The starting design was an 89-residue helical minibinder that lay, mainly by its fourth helix, against a DUF6894 domain-containing protein from Methylobacterium. All structures and binding effects described here were computed, not measured.

Target sequence: MPRFFFDIHDGQFLPDTDGTECADLDAARREAMISLPEIARWIIPRDGDNQAFTVLVRDEGGTVVYTATLTFAGLRLDGAAVAEPSPAG

Starting design: SEELIEWLRDELREAIREAGNFSEEDVEEIVDAVEELVNGDEDTVTITIKGETYTPNLDDIIGILISLGVDLPKEVIYALVKEARKKAQ

Modelled complex:
């Protein structure tokens, strides 16, 4: 089976040196779609409200054949510099 | 790989020790369990931490350590998620 490499960018670069055997590009795409949220699940509570996680899927030749980005944007509404959106605006 | 395991063991020891709530016996038992989950043939291990018994798989380990107050480095979380996905294949 072909081998694909799933590099992650989230403000730092995390290269995949081992790779994963996938039947084809569609399988590698689905693997990226599964993995990206699983990574984000653990990182978002640690790194805060503004996160972007990008996967670059490379084939054995080093060519990027698929990319996806998952973004998270949270906003605190506790009245620090921005009052609650309804009453203090 | 051997380099990955050595790195994981060192990072885990440091993170667990910094939490401050673990005996050295608990630290080594956790580190050994993660190595077994990464390298071994079994999907789960049996481990006792602070008198409580768990049968985690690799994904479960991340959640257990966070719930017990361990501040895992982002790179460690990425490595554990990647290894867990490889075992799920």
């Amino acid at each position: 089976m072909p081998r694909f490499f799933f590099d992650i960018h989230d403000g730092q670069f995390l290269p995949d040196t081992d790779g994963t055997e996938c039947a084809d590009l569609d399988a590698a795409r689905r693997e990226a779609m599964i993995s990206l949220p699983e990574i984000a699940r653990w990182i978002i509570p640690r790194d805060g409200d503004n996160q972007a996680f990008t996967v670059l899927v490379r084939d054995e030749g080093g060519t990027v054949v698929y990319t996806a980005t998952l973004t998270f944007a949270g906003l605190r509404l506790d009245g620090a510099a921005v009052a609650e959106p309804s009453p203090a605006g | 790989s051997e380099e990955l395991i050595e790195w994981l063991r060192d990072e885990l020891r440091e993170a667990i020790r910094e939490a401050g709530n673990f005996s050295e016996e608990d630290v080594e038992e956790i580190v050994d369990a993660v190595e077994e989950l990464v390298n071994g043939d079994e999907d789960t291990v049996t481990i006792t931490i602070k008198g409580e018994t768990y049968t985690p798989n690799l994904d479960d380990i991340i959640g257990i350590l966070i719930s017990l107050g361990v501040d895992l480095p982002k790179e460690v979380i990425y490595a554990l998620v990647k290894e867990a996905r490889k075992k799920a294949q």

Binder residues I62 and I66, in helix 3, rested against target W42, while I77, Y78 and V81, in helix 4, covered a hydrophobic patch formed by target I8, I39, W42 and I43. Salt bridges surrounded this core, joining binder D71 to target R46, K74 to target D10 and D47, R85 to target E31, and K86 to target D18. Each variant was compared with the working design, the best obtained up to that point.

The first variant combined D71I, which removed the loop's salt bridge to target R46, with K74H, which replaced the lysine between target D10 and D47. On this prediction, the pair would leave binding about the same, and the starting design was retained. I71 only grazed target R46, but H74 hydrogen-bonded to target D10, R46 and D47, possibly offsetting the lost charge pairs.

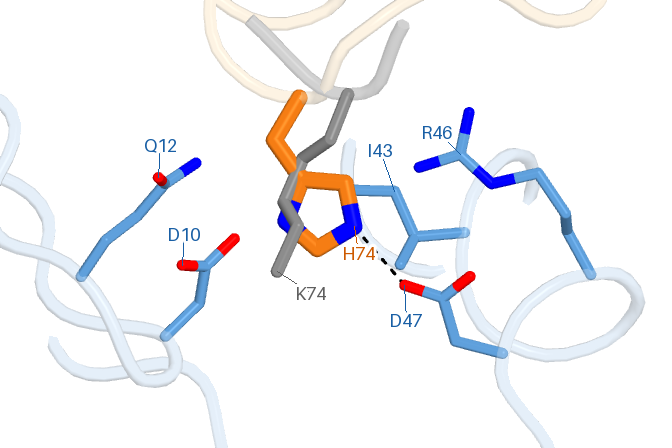
K74H is shown with the old side chain in gray, the new one in orange, and target D10, I43, R46 and D47 in blue. These views use one predicted model apiece and draw its polar contacts as dashes; the text goes by what most predictions agree on, which may be fewer bonds.

The second variant carried E6R, away from the interface in helix 1, K74R at the lysine bridging target D10 and D47, and E75P at a glutamate that brushed target Q12 and L14. It showed far better predicted binding and became the working design. R74 kept the salt bridges and added a hydrogen bond to target Q51, despite lying near the positive R46, and P75 packed against target L14. Arginine's broad guanidinium group may span this polar site better than lysine's amine, and proline may steady the start of helix 4, but neither effect was isolated.

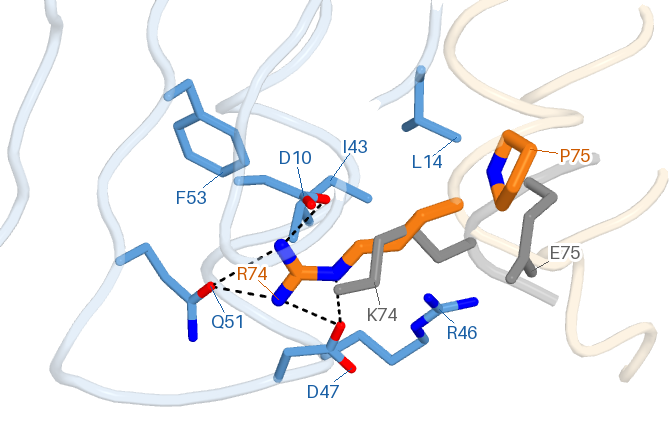
K74R and E75P are shown with target D10, L14, D47 and Q51.

V81L and R85N altered helix 4, where V81 touched target I39 and R85 paired with target E31 while lying against I34. Their predicted effect was to weaken binding greatly. No reliable pose emerged, so contacts could not explain the loss, although crowding by leucine and removal of the salt bridge were both plausible.

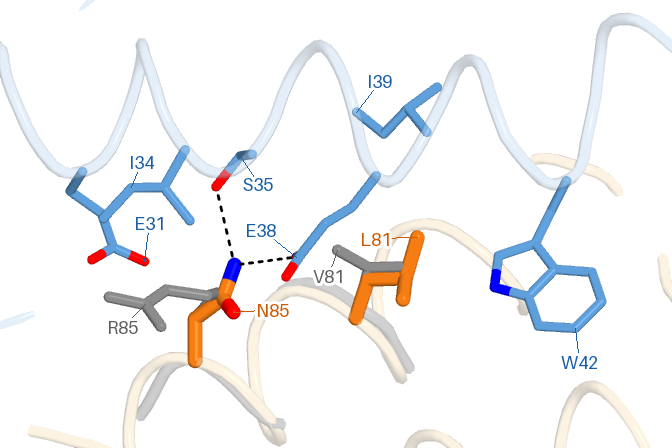
V81L and R85N are shown with target E31, I34 and I39.

S1Y replaced the N-terminal serine, hydrogen-bonded to target D18, and R85V replaced the partner of target E31. With both applied, modelled binding was sharply reduced. The binder adopted a different pose, with Y1 skimming target P45 and R46, and V85 skimming target Q12. Valine lacks arginine's reach and charge, so an anchor may have been lost, though the bulky tyrosine could also have contributed.

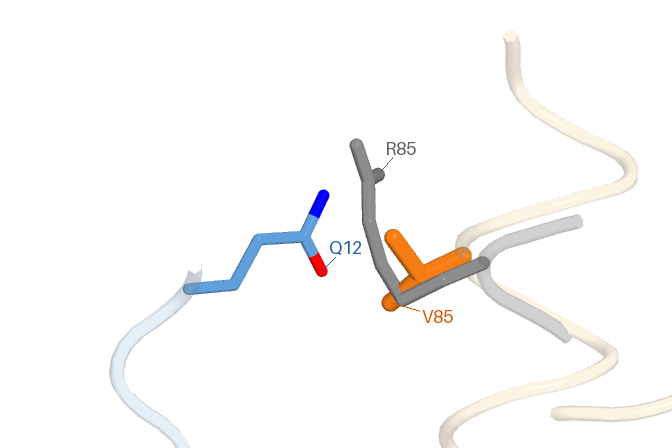
R85V is shown near target Q12, with the old binder laid onto the new pose.

R74K and P75E restored the original residues where arginine engaged target D10, D47 and Q51 and proline met target L14. Predicted affinity went down steeply. K74 held the salt bridges without the bond to Q51, E75 still touched L14, and binder Y78 lost its packing against target D10. Because R6 remained, the earlier gain probably depended on R74, P75 or both.

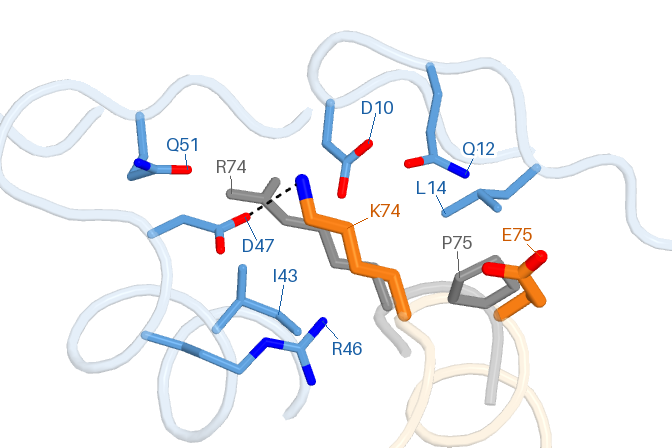
R74K and P75E are shown with target D10, L14, D47 and Q51.

E29R changed a helix 2 residue with no lasting target contact, and I66L changed a helix 3 residue resting on target W42. Together they were predicted to make the binder bind better, and this variant became the working design. R29 stayed off the interface, and L66 still lay against W42. Leucine's branching may fit the indole ring or the helix better, or the added positive charge may suit this acidic surface; the contacts did not settle the matter.

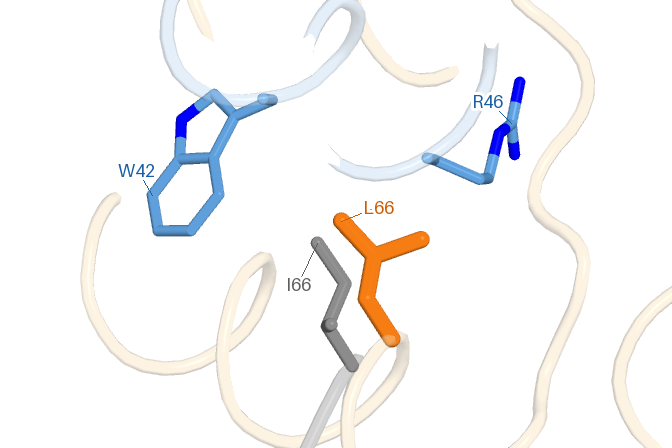
I66L is shown with target W42 and R46.

L4F altered a helix 1 residue that grazed target D18, and L72E a loop residue whose backbone hydrogen-bonded to target R46. As computed, the pair would make binding much weaker. F4 remained marginal, while E72 lost the backbone bond and only brushed target Q12. Binder D71 also lost its salt bridge to R46, suggesting that a charge in place of leucine had displaced the loop.

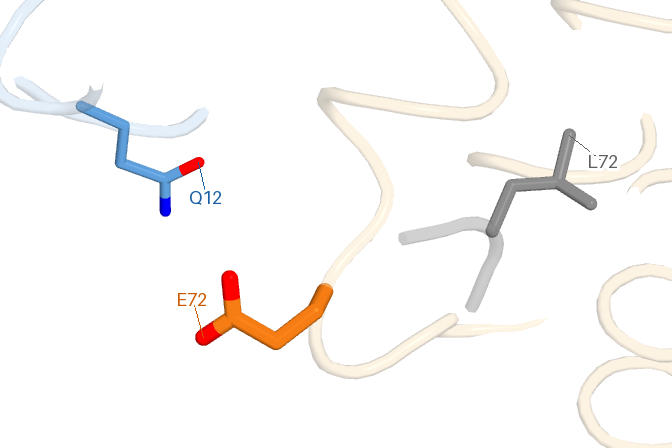
L72E is shown near target Q12, with the old binder laid onto the new pose.

R74M and R85V exchanged the arginines paired with target D10, D47 and E31 for nonpolar residues. This variant showed far poorer predicted binding and could not be placed on the target with confidence. Helix 4 had presumably lost electrostatic anchoring at both ends.

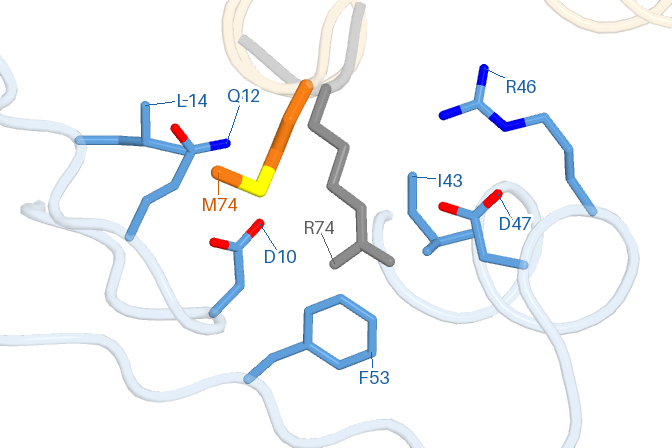
R74M is shown with target D10, I43, R46 and D47, with the variant laid onto the earlier design's pose.

L66I and R74K reverted the leucine on target W42 and the arginine at target D10, D47 and Q51. Their computed effect was to weaken binding greatly. I66 still met W42 and K74 kept the salt bridges, but the bond to Q51 was gone. The loss exceeded the gain that had accompanied I66L and occurred with P75 intact, suggesting that position 74 needed more than positive charge.

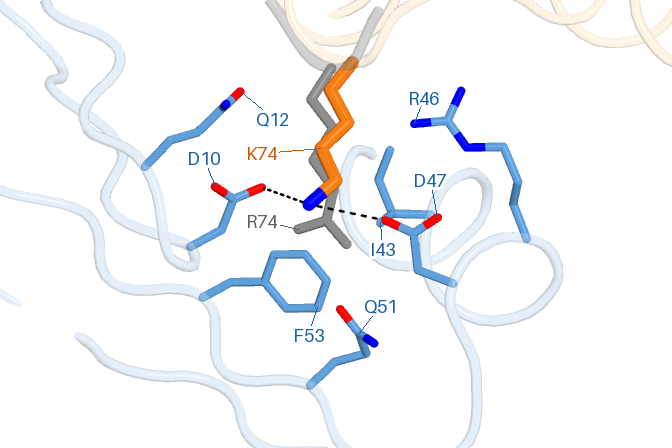
R74K is shown with target D10, I43, D47 and Q51.

I62L and V81R changed core residues that lay against target W42 and I39, respectively. With these applied, expected binding was greatly reduced, and no dependable pose was found. Burying a long, charged arginine in a valine-sized hydrophobic site seemed the likelier cause, although I62L was not tested alone.

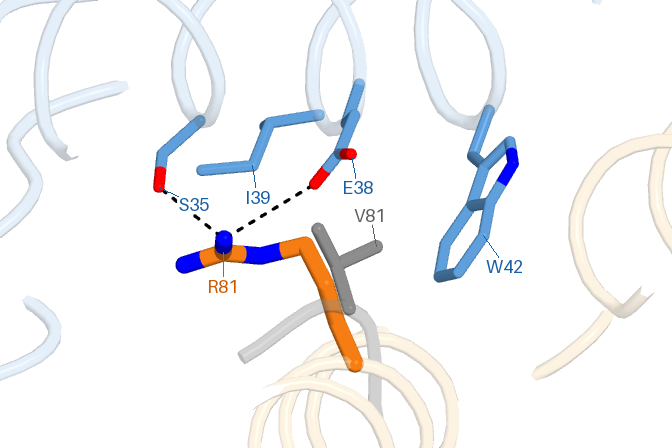
V81R is shown with target S35, E38, I39 and W42.

L66P, L72V and P75S replaced residues contacting target W42, R46 and L14, respectively. Predicted affinity fell sharply. V72 preserved the backbone hydrogen bond, but P66 no longer engaged the target and S75 scarcely reached L14. Lost nonpolar packing was a likely cause, and proline, which lacks a backbone amide hydrogen, may have distorted helix 3.

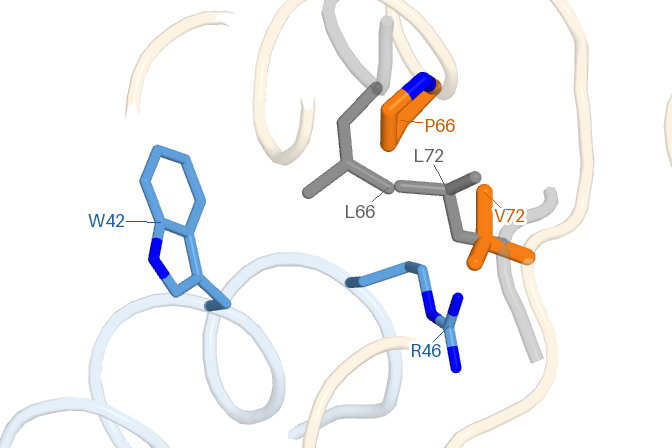
L72V and L66P are shown with target W42 and R46.

L66T and P75N put polar side chains where the binder met target W42 and L14. The binder was predicted to bind far worse. N75 still lay against L14, but T66 made no stable contact, and binder K86 left target T20. Threonine was probably too short and polar to cover the tryptophan.

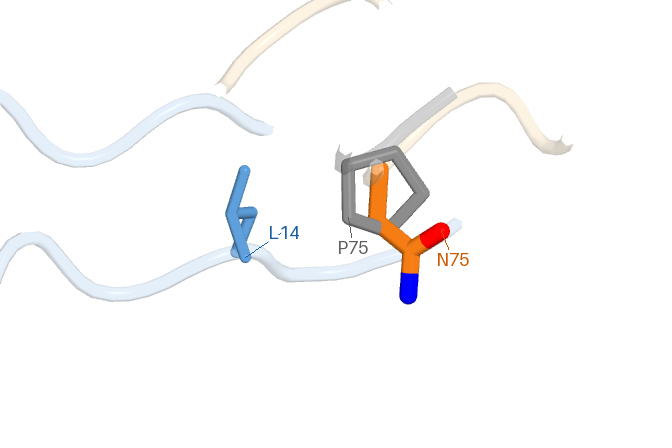
P75N is shown with target L14.

L66I and P75S, again at the contacts with target W42 and L14, were combined with Y78K. The tyrosine had nestled among target I8, L14, I39 and I43 and hydrogen-bonded to target D10. On this prediction, the substitutions would make binding much weaker. I66 stayed on W42, whereas S75 made only glancing contact. K78 gained a salt bridge to D10 and a hydrogen bond to the backbone of target Q12, but no longer packed against L14 or I43. The new polar bonds apparently could not make up for the lost packing.

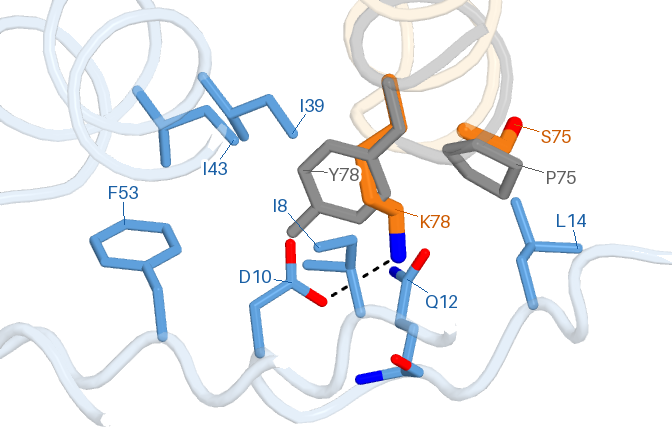
Y78K and P75S are shown with target I8, D10, Q12, L14, I39 and I43.

S1R replaced the serine bonded to target D18, while D71R and L72E changed the loop residues holding target R46. The variant showed much poorer modelled binding. R1 formed a salt bridge with D18, but R71 and E72 both lost steady contact, and target R46 lay against binder L66 and P73 instead. Losing the loop's polar bonds probably outweighed any benefit at the terminus.

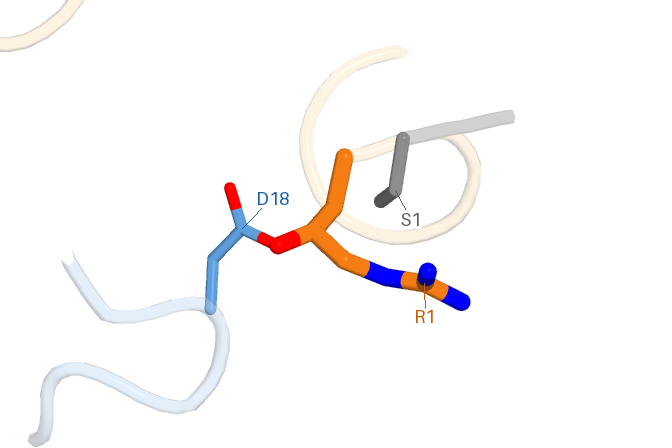
S1R is shown with target D18.

S1T and L66E altered the serine at target D18 and the leucine on target W42. Their predicted effect was to weaken binding severely. T1 lost the hydrogen bond, and E66 only skirted target W42 and R46, forming no salt bridge. As with proline and threonine, the result was consistent with a need for hydrophobic bulk at position 66.

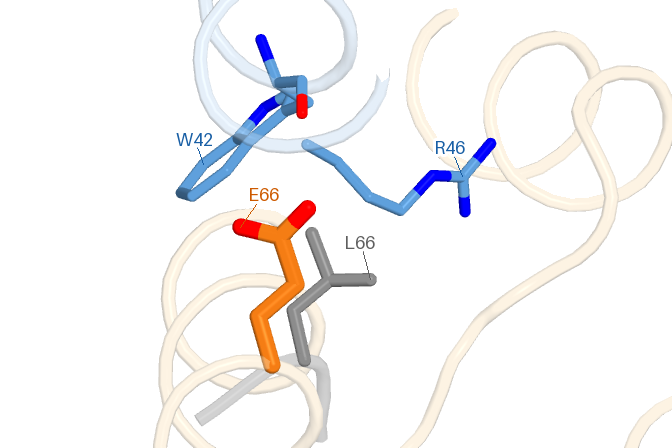
L66E is shown with target W42 and R46.

D71W, K82Y and K86S replaced the aspartate paired with target R46, a helix 4 lysine paired with target D16, and another lysine resting on target T20. With these applied, predicted binding was greatly reduced. W71 lay against R46, Y82 reached target F6, I8 and S35, and S86 had no lasting contact. The added aromatic packing seemingly did not compensate for the missing salt bridges.

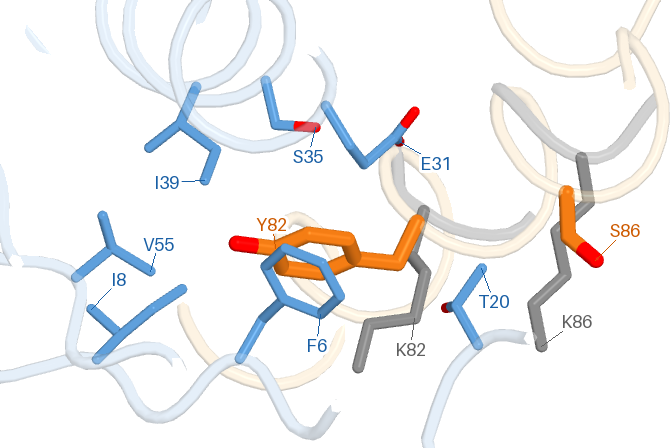
K82Y and K86S are shown with target F6, I8, T20 and S35.

The best design overall was the sixth variant, which carried E6R, E29R, I66L, K74R and E75P. It was predicted to bind far better than the starting design, with a confidently modelled interface.

Final design: SEELIRWLRDELREAIREAGNFSEEDVERIVDAVEELVNGDEDTVTITIKGETYTPNLDDIIGILLSLGVDLPRPVIYALVKEARKKAQ

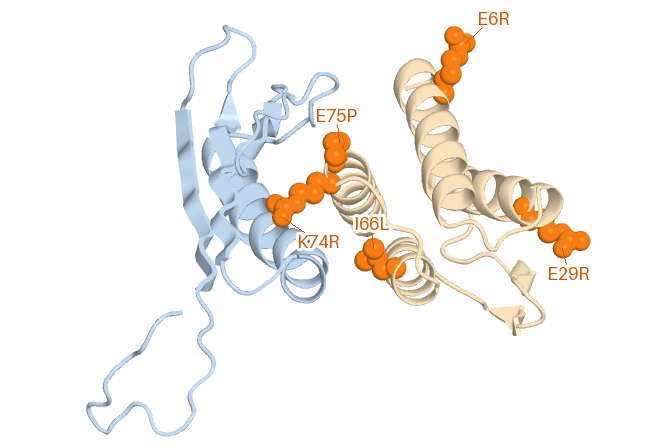
The final complex is shown with the target in pale blue, the binder in pale orange, and the side chains that differ from the start as orange spheres.

Taken together, the predictions favored a hydrophobic core bordered by complementary charges, although substitutions always came in groups and individual roles remained inferences. In the core, the binder needed aliphatic side chains at positions 62, 66 and 77 against target W42, with leucine favored at 66, a tyrosine at 78 among target I8, L14, I39 and I43, a compact valine at 81 on target I39, and proline at 75 beside target L14. At the border, the predictions favored arginine at 74 for target D10, D47 and Q51, arginine at 85 for target E31, lysine at 82 for target D16, and an acidic residue at 71 followed by a nonpolar one at 72 to hold target R46. They argued against lysine or methionine at 74, polar residues or proline at 66, lysine at 78, larger side chains at 81, glutamate at 72, and giving up the salt bridge at 85.